Edits to a minibinder against a mycobacterial fibronectin type III-like domain

The target was a fibronectin type III-like domain protein from Mycobacterium.

Target sequence: MTGGDTVTASFSVVNTGDRYGSDIAQLYLTTVPGAQRLRLLGFQRVDLEPGQVVRVSIAADPRLLGGYDGRAGCWRITAGRYAVAVGASAVALTLAAEVELAGRAFGR

Starting binder sequence: NNSRNGRRFLQLLIANSRTIGVAQIGPDGSVIGMVQRVIRSREEFEEFLEEAEEEFEDVSEEEFEKIKEILEELFEELEEALEEQ

Nothing was measured in the laboratory; all structures and effects on binding were computed.

1. The binder edit Ser17→Ala was predicted to be tolerated. In a binder loop, serine had hydrogen-bonded to the backbone of target Glu98, whereas alanine, lacking a hydroxyl, rested against target Val99. The nonpolar contact may have offset the lost bond. The starting sequence remained the working design.

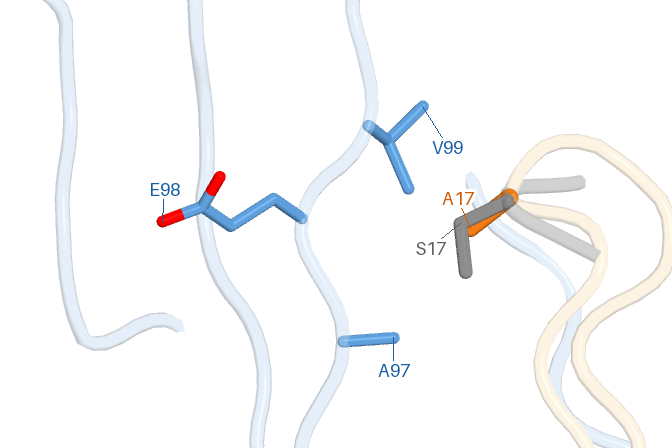
Ser17→Ala beside target Ala97, Glu98 and Val99, with the old side chain gray, the new one orange and target residues blue. Only one of the repeated predictions is pictured each time, with dashes for its possible hydrogen bonds; a bond that most other predictions lack is treated as absent in the text.

2. Ala15→Ser/Gly21→Val/Glu77→Gln lowered predicted affinity. Binder Ala15 and Gly21 had only grazed target Thr8 and Leu95, respectively, while Glu77, in the binder's second helix, had formed a salt bridge with target Arg55. The mutant could not be placed reliably on the target. Lost charge or added bulk could have contributed, but no single edit could be blamed.

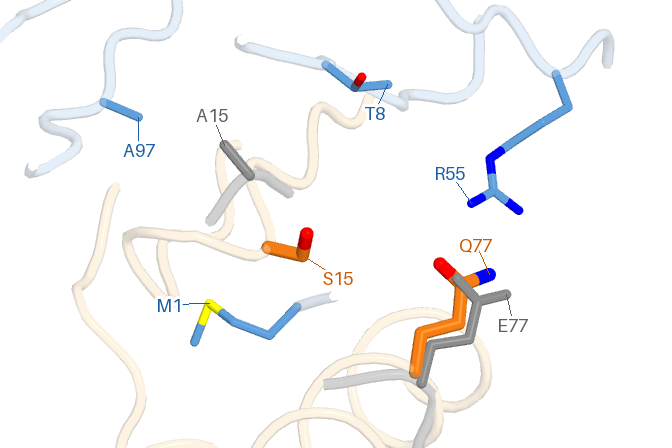
Glu77→Gln and Ala15→Ser, laid onto the earlier design's pose, with target Thr8, Arg55 and Ala97.

3. With Gln11→Lys, predicted affinity was essentially unchanged, and the edit was not kept. In the binder's first strand, glutamine had brushed target Ser12, Val13 and Leu95, and lysine made similarly faint contact with much the same patch. Neither long polar side chain appeared to contribute much.

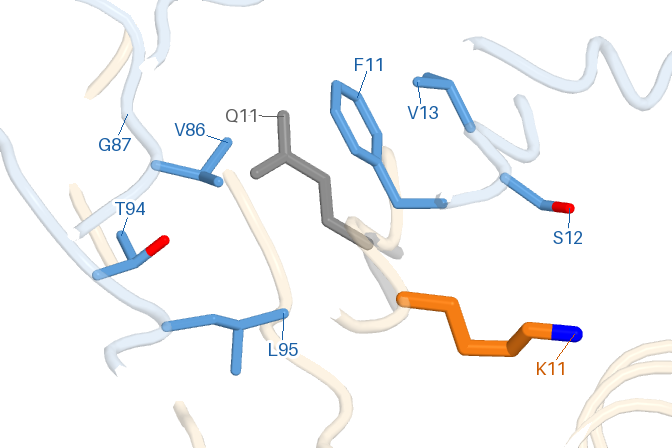
Gln11→Lys with target Phe11, Ser12, Val13 and Leu95.

4. Thr19→Phe/Met34→Ser/Gln36→Phe was predicted to be damaging. The original residues, in the binder's second and third strands, had lain against target Ala97, Thr94 and Leu95, respectively, and the glutamine had also hydrogen-bonded to the backbone of target Ala96. A phenylalanine side chain cannot supply that bond, which was one possible cost, but the mutant's binding position was too uncertain to show new contacts.

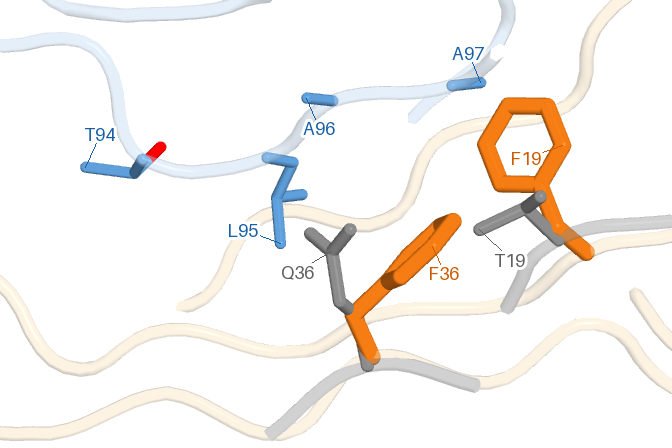
Gln36→Phe and Thr19→Phe with target Thr94, Leu95, Ala96 and Ala97.

5. Phe9→Trp/Met34→Lys gave higher predicted affinity and became the working design. In the binder's first strand, Phe9 had only skimmed target Val13 and Val14. Tryptophan made a backbone-to-backbone hydrogen bond with target Val14, and both leaned on and hydrogen-bonded to target Thr16, a role suited to a broad ring with an NH donor. Binder Lys34 replaced methionine's packing against target Thr94 with a hydrogen bond to its backbone, and binder Ser17 gained contact with target Val99. Either edit, or both, could have produced the gain.

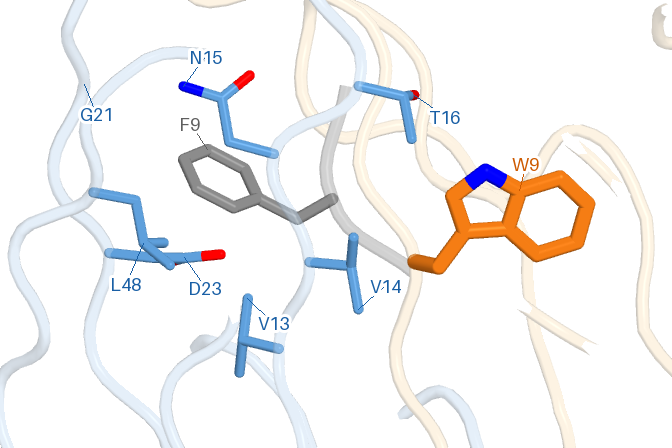
Phe9→Trp with target Val13, Val14 and Thr16.

6. For Leu12→Gln, predicted affinity was lower than for the new working design. This first-strand leucine had nestled against target Phe11, Val86 and Leu95. Glutamine kept only the last contact and added a hydrogen bond to the backbone of target Ala96, while binder Arg7, Ser17 and Lys66 lost hydrogen bonds. A polar amide was probably a poor cover for this hydrophobic patch, even with a bonding partner nearby.

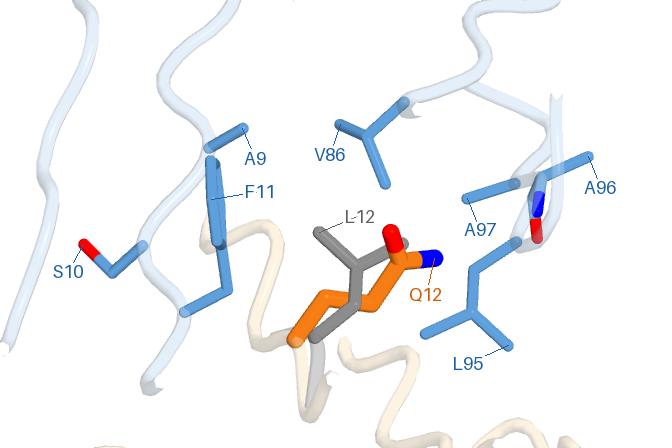
Leu12→Gln with target Phe11, Val86, Leu95 and Ala96.

7. Gly21→Phe was predicted to be severely damaging. The glycine, in the binder's second strand, had been just within reach of target Leu95, and the mutant yielded no dependable bound arrangement. Light contact need not mean spare room: the ring may have crowded the interface or disturbed the binder's own fold.

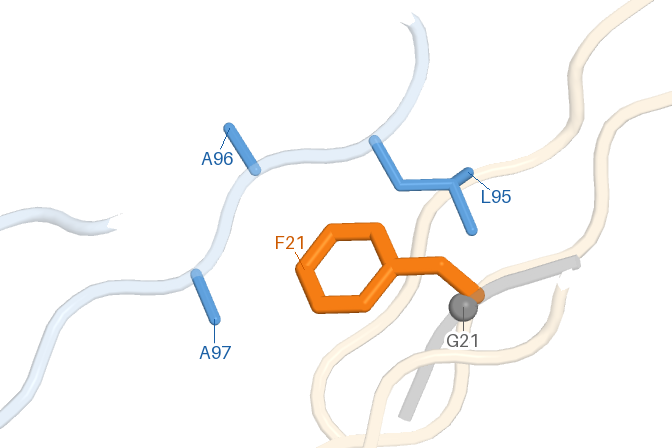
Gly21→Phe with target Leu95, Ala96 and Ala97.

8. Gln11→Met/Ile14→Val/Ile70→Val was predicted to be strongly advantageous, and all three edits were carried forward. Binder Met11 retained the backbone pairing with target Ser12 and added packing against it. Binder Val14 kept isoleucine's contacts with target Ala9 and Ala97, while Val70, in the binder's second helix, touched target Val14 as well as Val53. Binder Leu12 and Leu13 gained contacts with target Ala96 and Ser10, respectively, though binder Leu10 lost one with target Phe11. The first strand may have settled more closely onto the target, but the credit could not be divided among the edits.

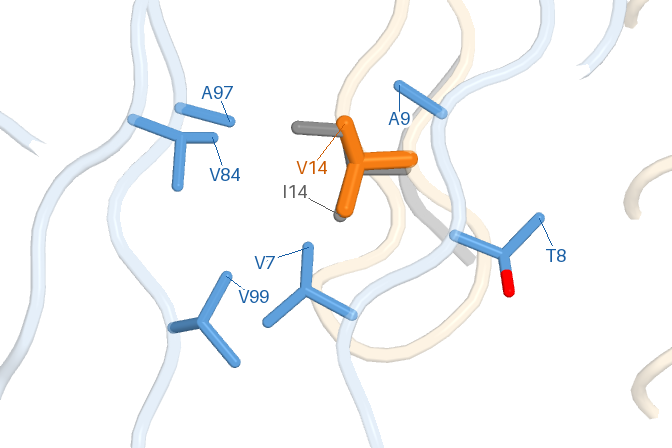
Ile14→Val with target Ala9, Val84 and Ala97.

9. Asn16→Gln/Gly21→Phe gave much lower predicted affinity. Where the loop asparagine had made only marginal contact, glutamine reached target Gly3 and hydrogen-bonded to the backbone of target Thr6. Phenylalanine pressed against target Leu95 and Ala96, but binder Met11 and Leu12 lost their recently gained packing, and binder Asn5 lost its bond to target Ser22. Given mutant 7, the ring was the likelier cause, perhaps making its contacts at the first strand's expense.

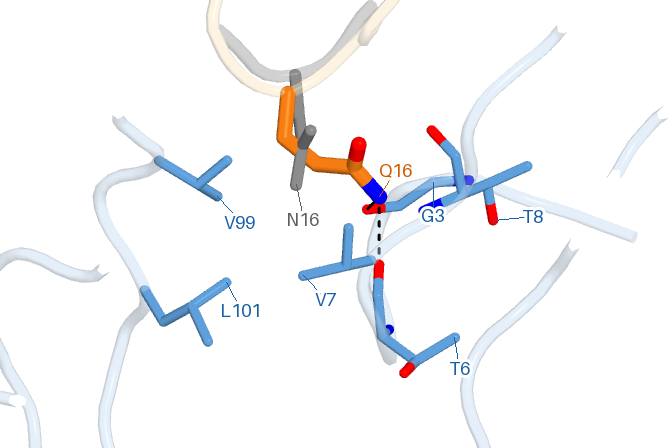
Asn16→Gln with target Gly3, Thr6 and Val99.

10. Arg4→Val/Asn16→Glu left predicted affinity about level, so the working design stood. Both binder loop residues had been peripheral. Valine gave up arginine's slight contact with target Arg19, Tyr20 and Gly21, and glutamate stayed loosely beside target Thr6, Val7 and Val99. Binder Leu74 gained contact with target Arg55, without an evident net benefit.

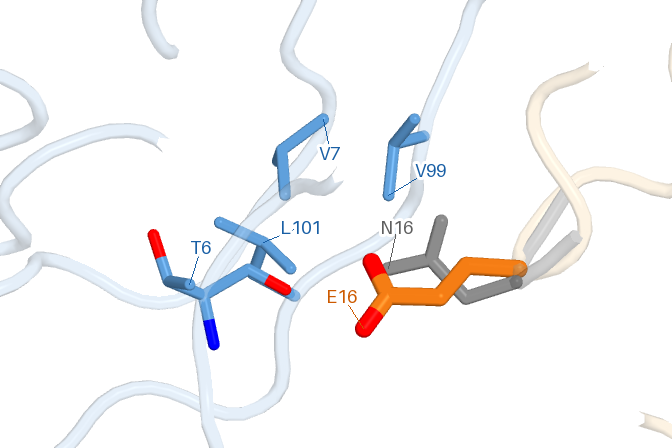
Asn16→Glu with target Thr6, Val7 and Val99.

11. Asn16→Gln alone raised predicted affinity and entered the working design. In place of asparagine's glancing contacts, glutamine hydrogen-bonded to the backbones of target Thr6 and Thr8 and lay against target Val99. Its extra methylene probably supplied the reach, while its amide could donate hydrogen bonds that the equally long glutamate could not. This result further implicated the phenylalanine in mutant 9.

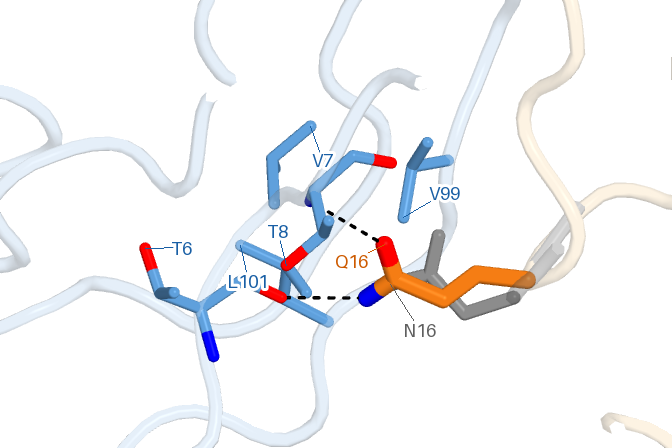
Asn16→Gln with target Thr6, Thr8 and Val99.

12. Leu13→Ser/Val14→Ala lowered predicted affinity sharply. In the binder's first strand, serine preserved the backbone bond with target Ser10 but lost leucine's packing there. Alanine lost valine's contact with target Ala9 and scarcely reached target Ala97. Binder Met11 and Ser17 also lost packing. Backbone pairing apparently needed support from nonpolar side chains, although the two edits were not tested separately.

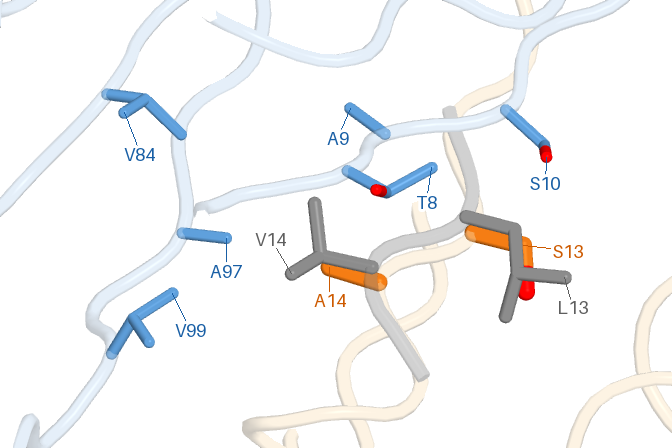
Val14→Ala and Leu13→Ser with target Ala9, Ser10 and Ala97.

13. Arg8→Phe was predicted to be tolerated but was not adopted. The first-strand arginine had formed a salt bridge with target Asp23, whereas phenylalanine spread across target Val13, Asn15, Gly21, Asp23 and Leu48. Binder Arg4 took over the salt bridge, and binder Trp9 lost packing against target Val14. The gains and losses seemed to cancel.

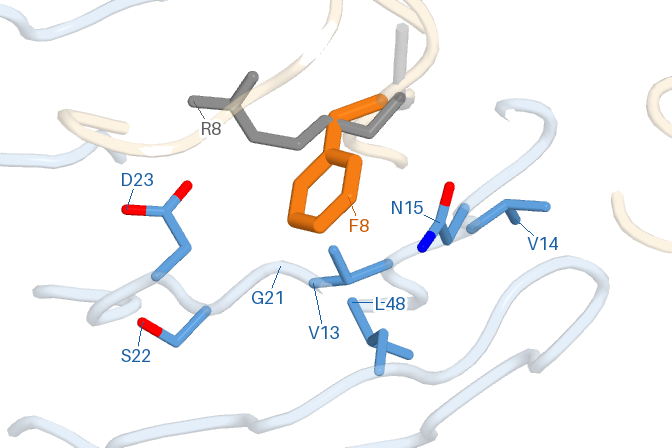
Arg8→Phe with target Val13, Asn15, Asp23 and Leu48.

14. With Val22→Ile/Ala23→Pro/Glu63→Lys, predicted affinity was far lower. In the binder's second strand, isoleucine remained as marginal to target Leu95 as valine had been, while proline touched target Thr94 instead of Leu95. Binder Glu63, in the second helix, had packed against and hydrogen-bonded to target Thr16, which lysine hardly reached. Binder Arg7 lost bonds to target Thr16 and Gly17, and binder Arg8 lost its salt bridge. Both the charge reversal and proline, which lacks the backbone NH used in strand pairing, were plausible causes.

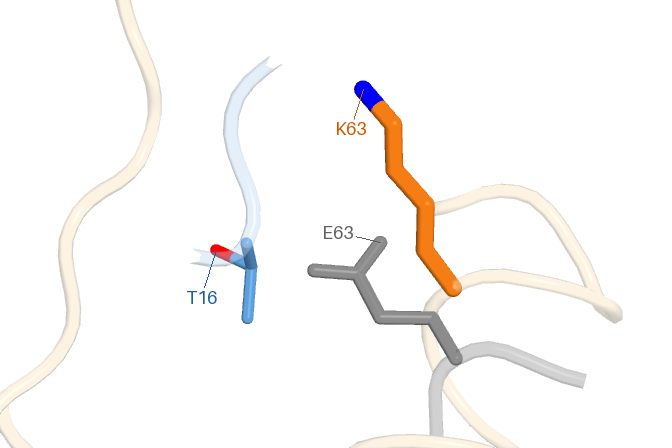
Glu63→Lys with target Thr16.

15. Met11→Arg was predicted to be highly damaging. Arginine kept the backbone pairing with target Ser12 and added another hydrogen bond to it, but lost methionine's packing against target Ser12 and Val14. Binder Val70 also lost contact with that valine, and binder Trp9 lost its bond to target Thr16. Methionine probably completed a nonpolar cluster around target Val14. That would also fit mutant 3, where lysine replaced a glutamine that had no such packing to lose.

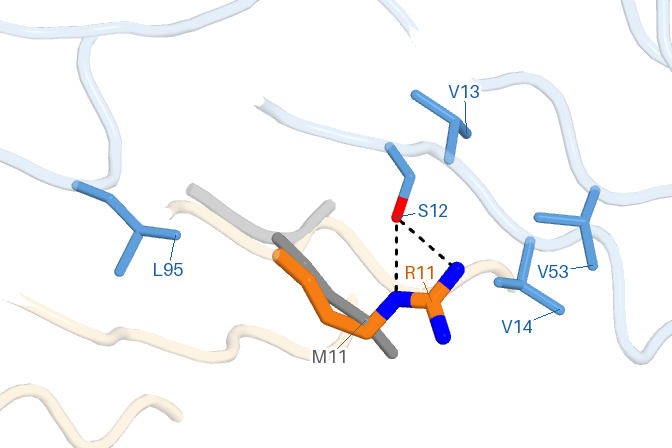
Met11→Arg with target Ser12, Val14 and Val53.

16. Ile67→Val made little difference to predicted affinity and was set aside. The isoleucine, in the binder's second helix, had only brushed target Thr16, and the shorter valine made no consistent target contact. There was evidently little to lose here.

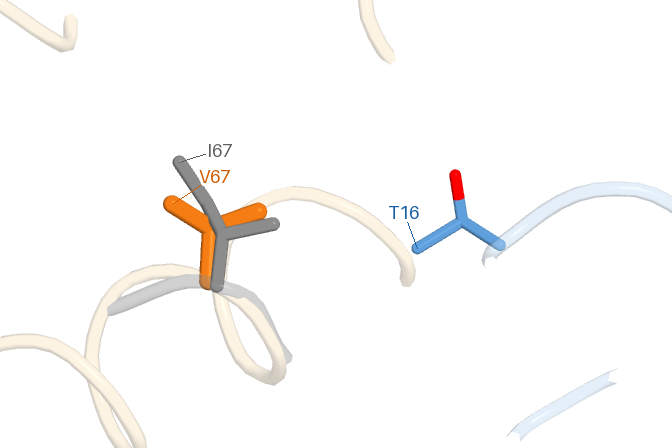
Ile67→Val with target Thr16.

17. Arg7→His/Gly21→Leu/Glu73→Tyr resulted in much lower predicted affinity. In the loop before the binder's first strand, histidine kept arginine's backbone bonds to target Thr16 but lost the one to target Gly17. Leucine and tyrosine turned faint contacts into packing against target Leu95 and Arg55, respectively. Binder Gln16 gained a contact, yet binder Leu12, Val14 and Lys34 lost theirs with target Ala96, Ala9 and Leu95. Bulk at binder position 21 may again have displaced its neighbours, though the other edits could have contributed.

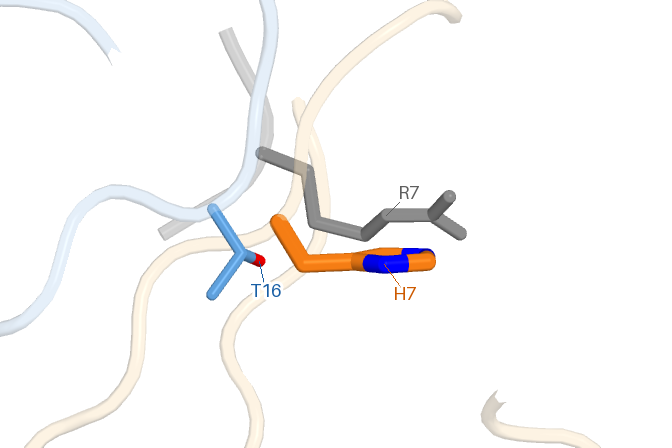
Arg7→His with target Thr16.

18. Ser3→Asn/Gln16→Ser/Val70→Tyr was predicted to be damaging. Binder Ser16 lacked glutamine's bonds to target Thr6 and Thr8 and only grazed target Val99. Binder position 3, previously without a stable contact, bonded through its backbone to target Arg19, and tyrosine kept valine's contacts with target Val14 and Val53. Binder Leu10 gained a contact, while binder Arg7, Trp9 and Met11 lost interactions. Shortening the glutamine was a reasonable explanation in light of mutant 11, but was not isolated.

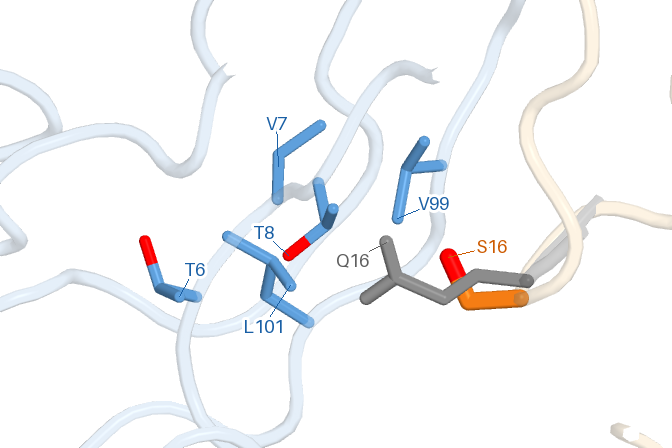
Gln16→Ser with target Thr6, Thr8 and Val99.

19. Arg4→Asp/Gln36→Arg was predicted to be tolerated, leaving the working design unchanged. Binder position 4 stayed at the fringe, now near target Gly17 and Asp18. In the binder's third strand, arginine reproduced glutamine's packing against target Ala96 and its bond to that backbone, suggesting that either long hydrogen-bond donor could serve.

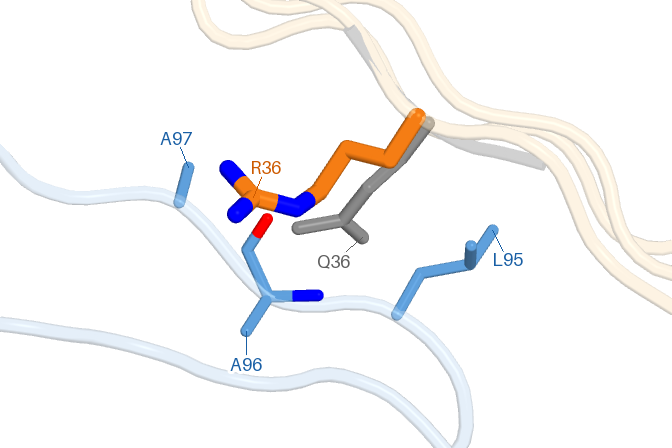
Gln36→Arg with target Leu95, Ala96 and Ala97.

The best design overall was mutant 11, which carried Phe9→Trp/Gln11→Met/Ile14→Val/Asn16→Gln/Met34→Lys/Ile70→Val. Its predicted affinity was far higher than that of the starting design, and its interface was modelled with confidence.

Final binder sequence: NNSRNGRRWLMLLVAQSRTIGVAQIGPDGSVIGKVQRVIRSREEFEEFLEEAEEEFEDVSEEEFEKIKEVLEELFEELEEALEEQ

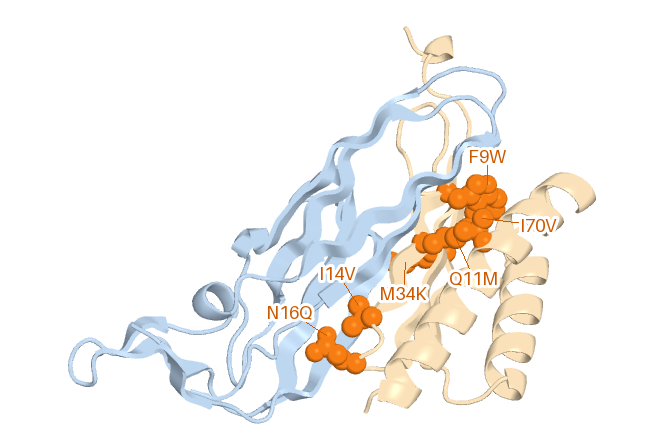
The final complex, with the target pale blue, the binder pale orange and side chains that differ from the start as orange spheres.

The predictions favored a binder that paired its backbone with the target's, through binder Arg7, Trp9, Met11 and Leu13 running along target Gly17 to Ser10. Nonpolar side chains supported that pairing: binder Trp9, Met11 and Val70 around target Val14, binder Leu10 and Leu12 over target Val86 and Leu95, and binder Val14 against target Ala9 and Ala97. Around this core, the favored design offered long hydrogen-bond donors to the target backbone, with glutamine at binder position 16, lysine at 34 and glutamine or arginine at 36. It also kept binder Glu63 on target Thr16 and an arginine near target Asp23. Binder positions 4 and 67 appeared to matter little.

The predictions argued most directly against polar or charged replacements for binder Met11 and Leu12, and against enlarging binder Gly21. With less certainty, because the edits came in groups, they also favored keeping the nonpolar side chains at binder positions 13 and 14, and avoiding a short side chain at 16, proline at 23 and lysine at 63.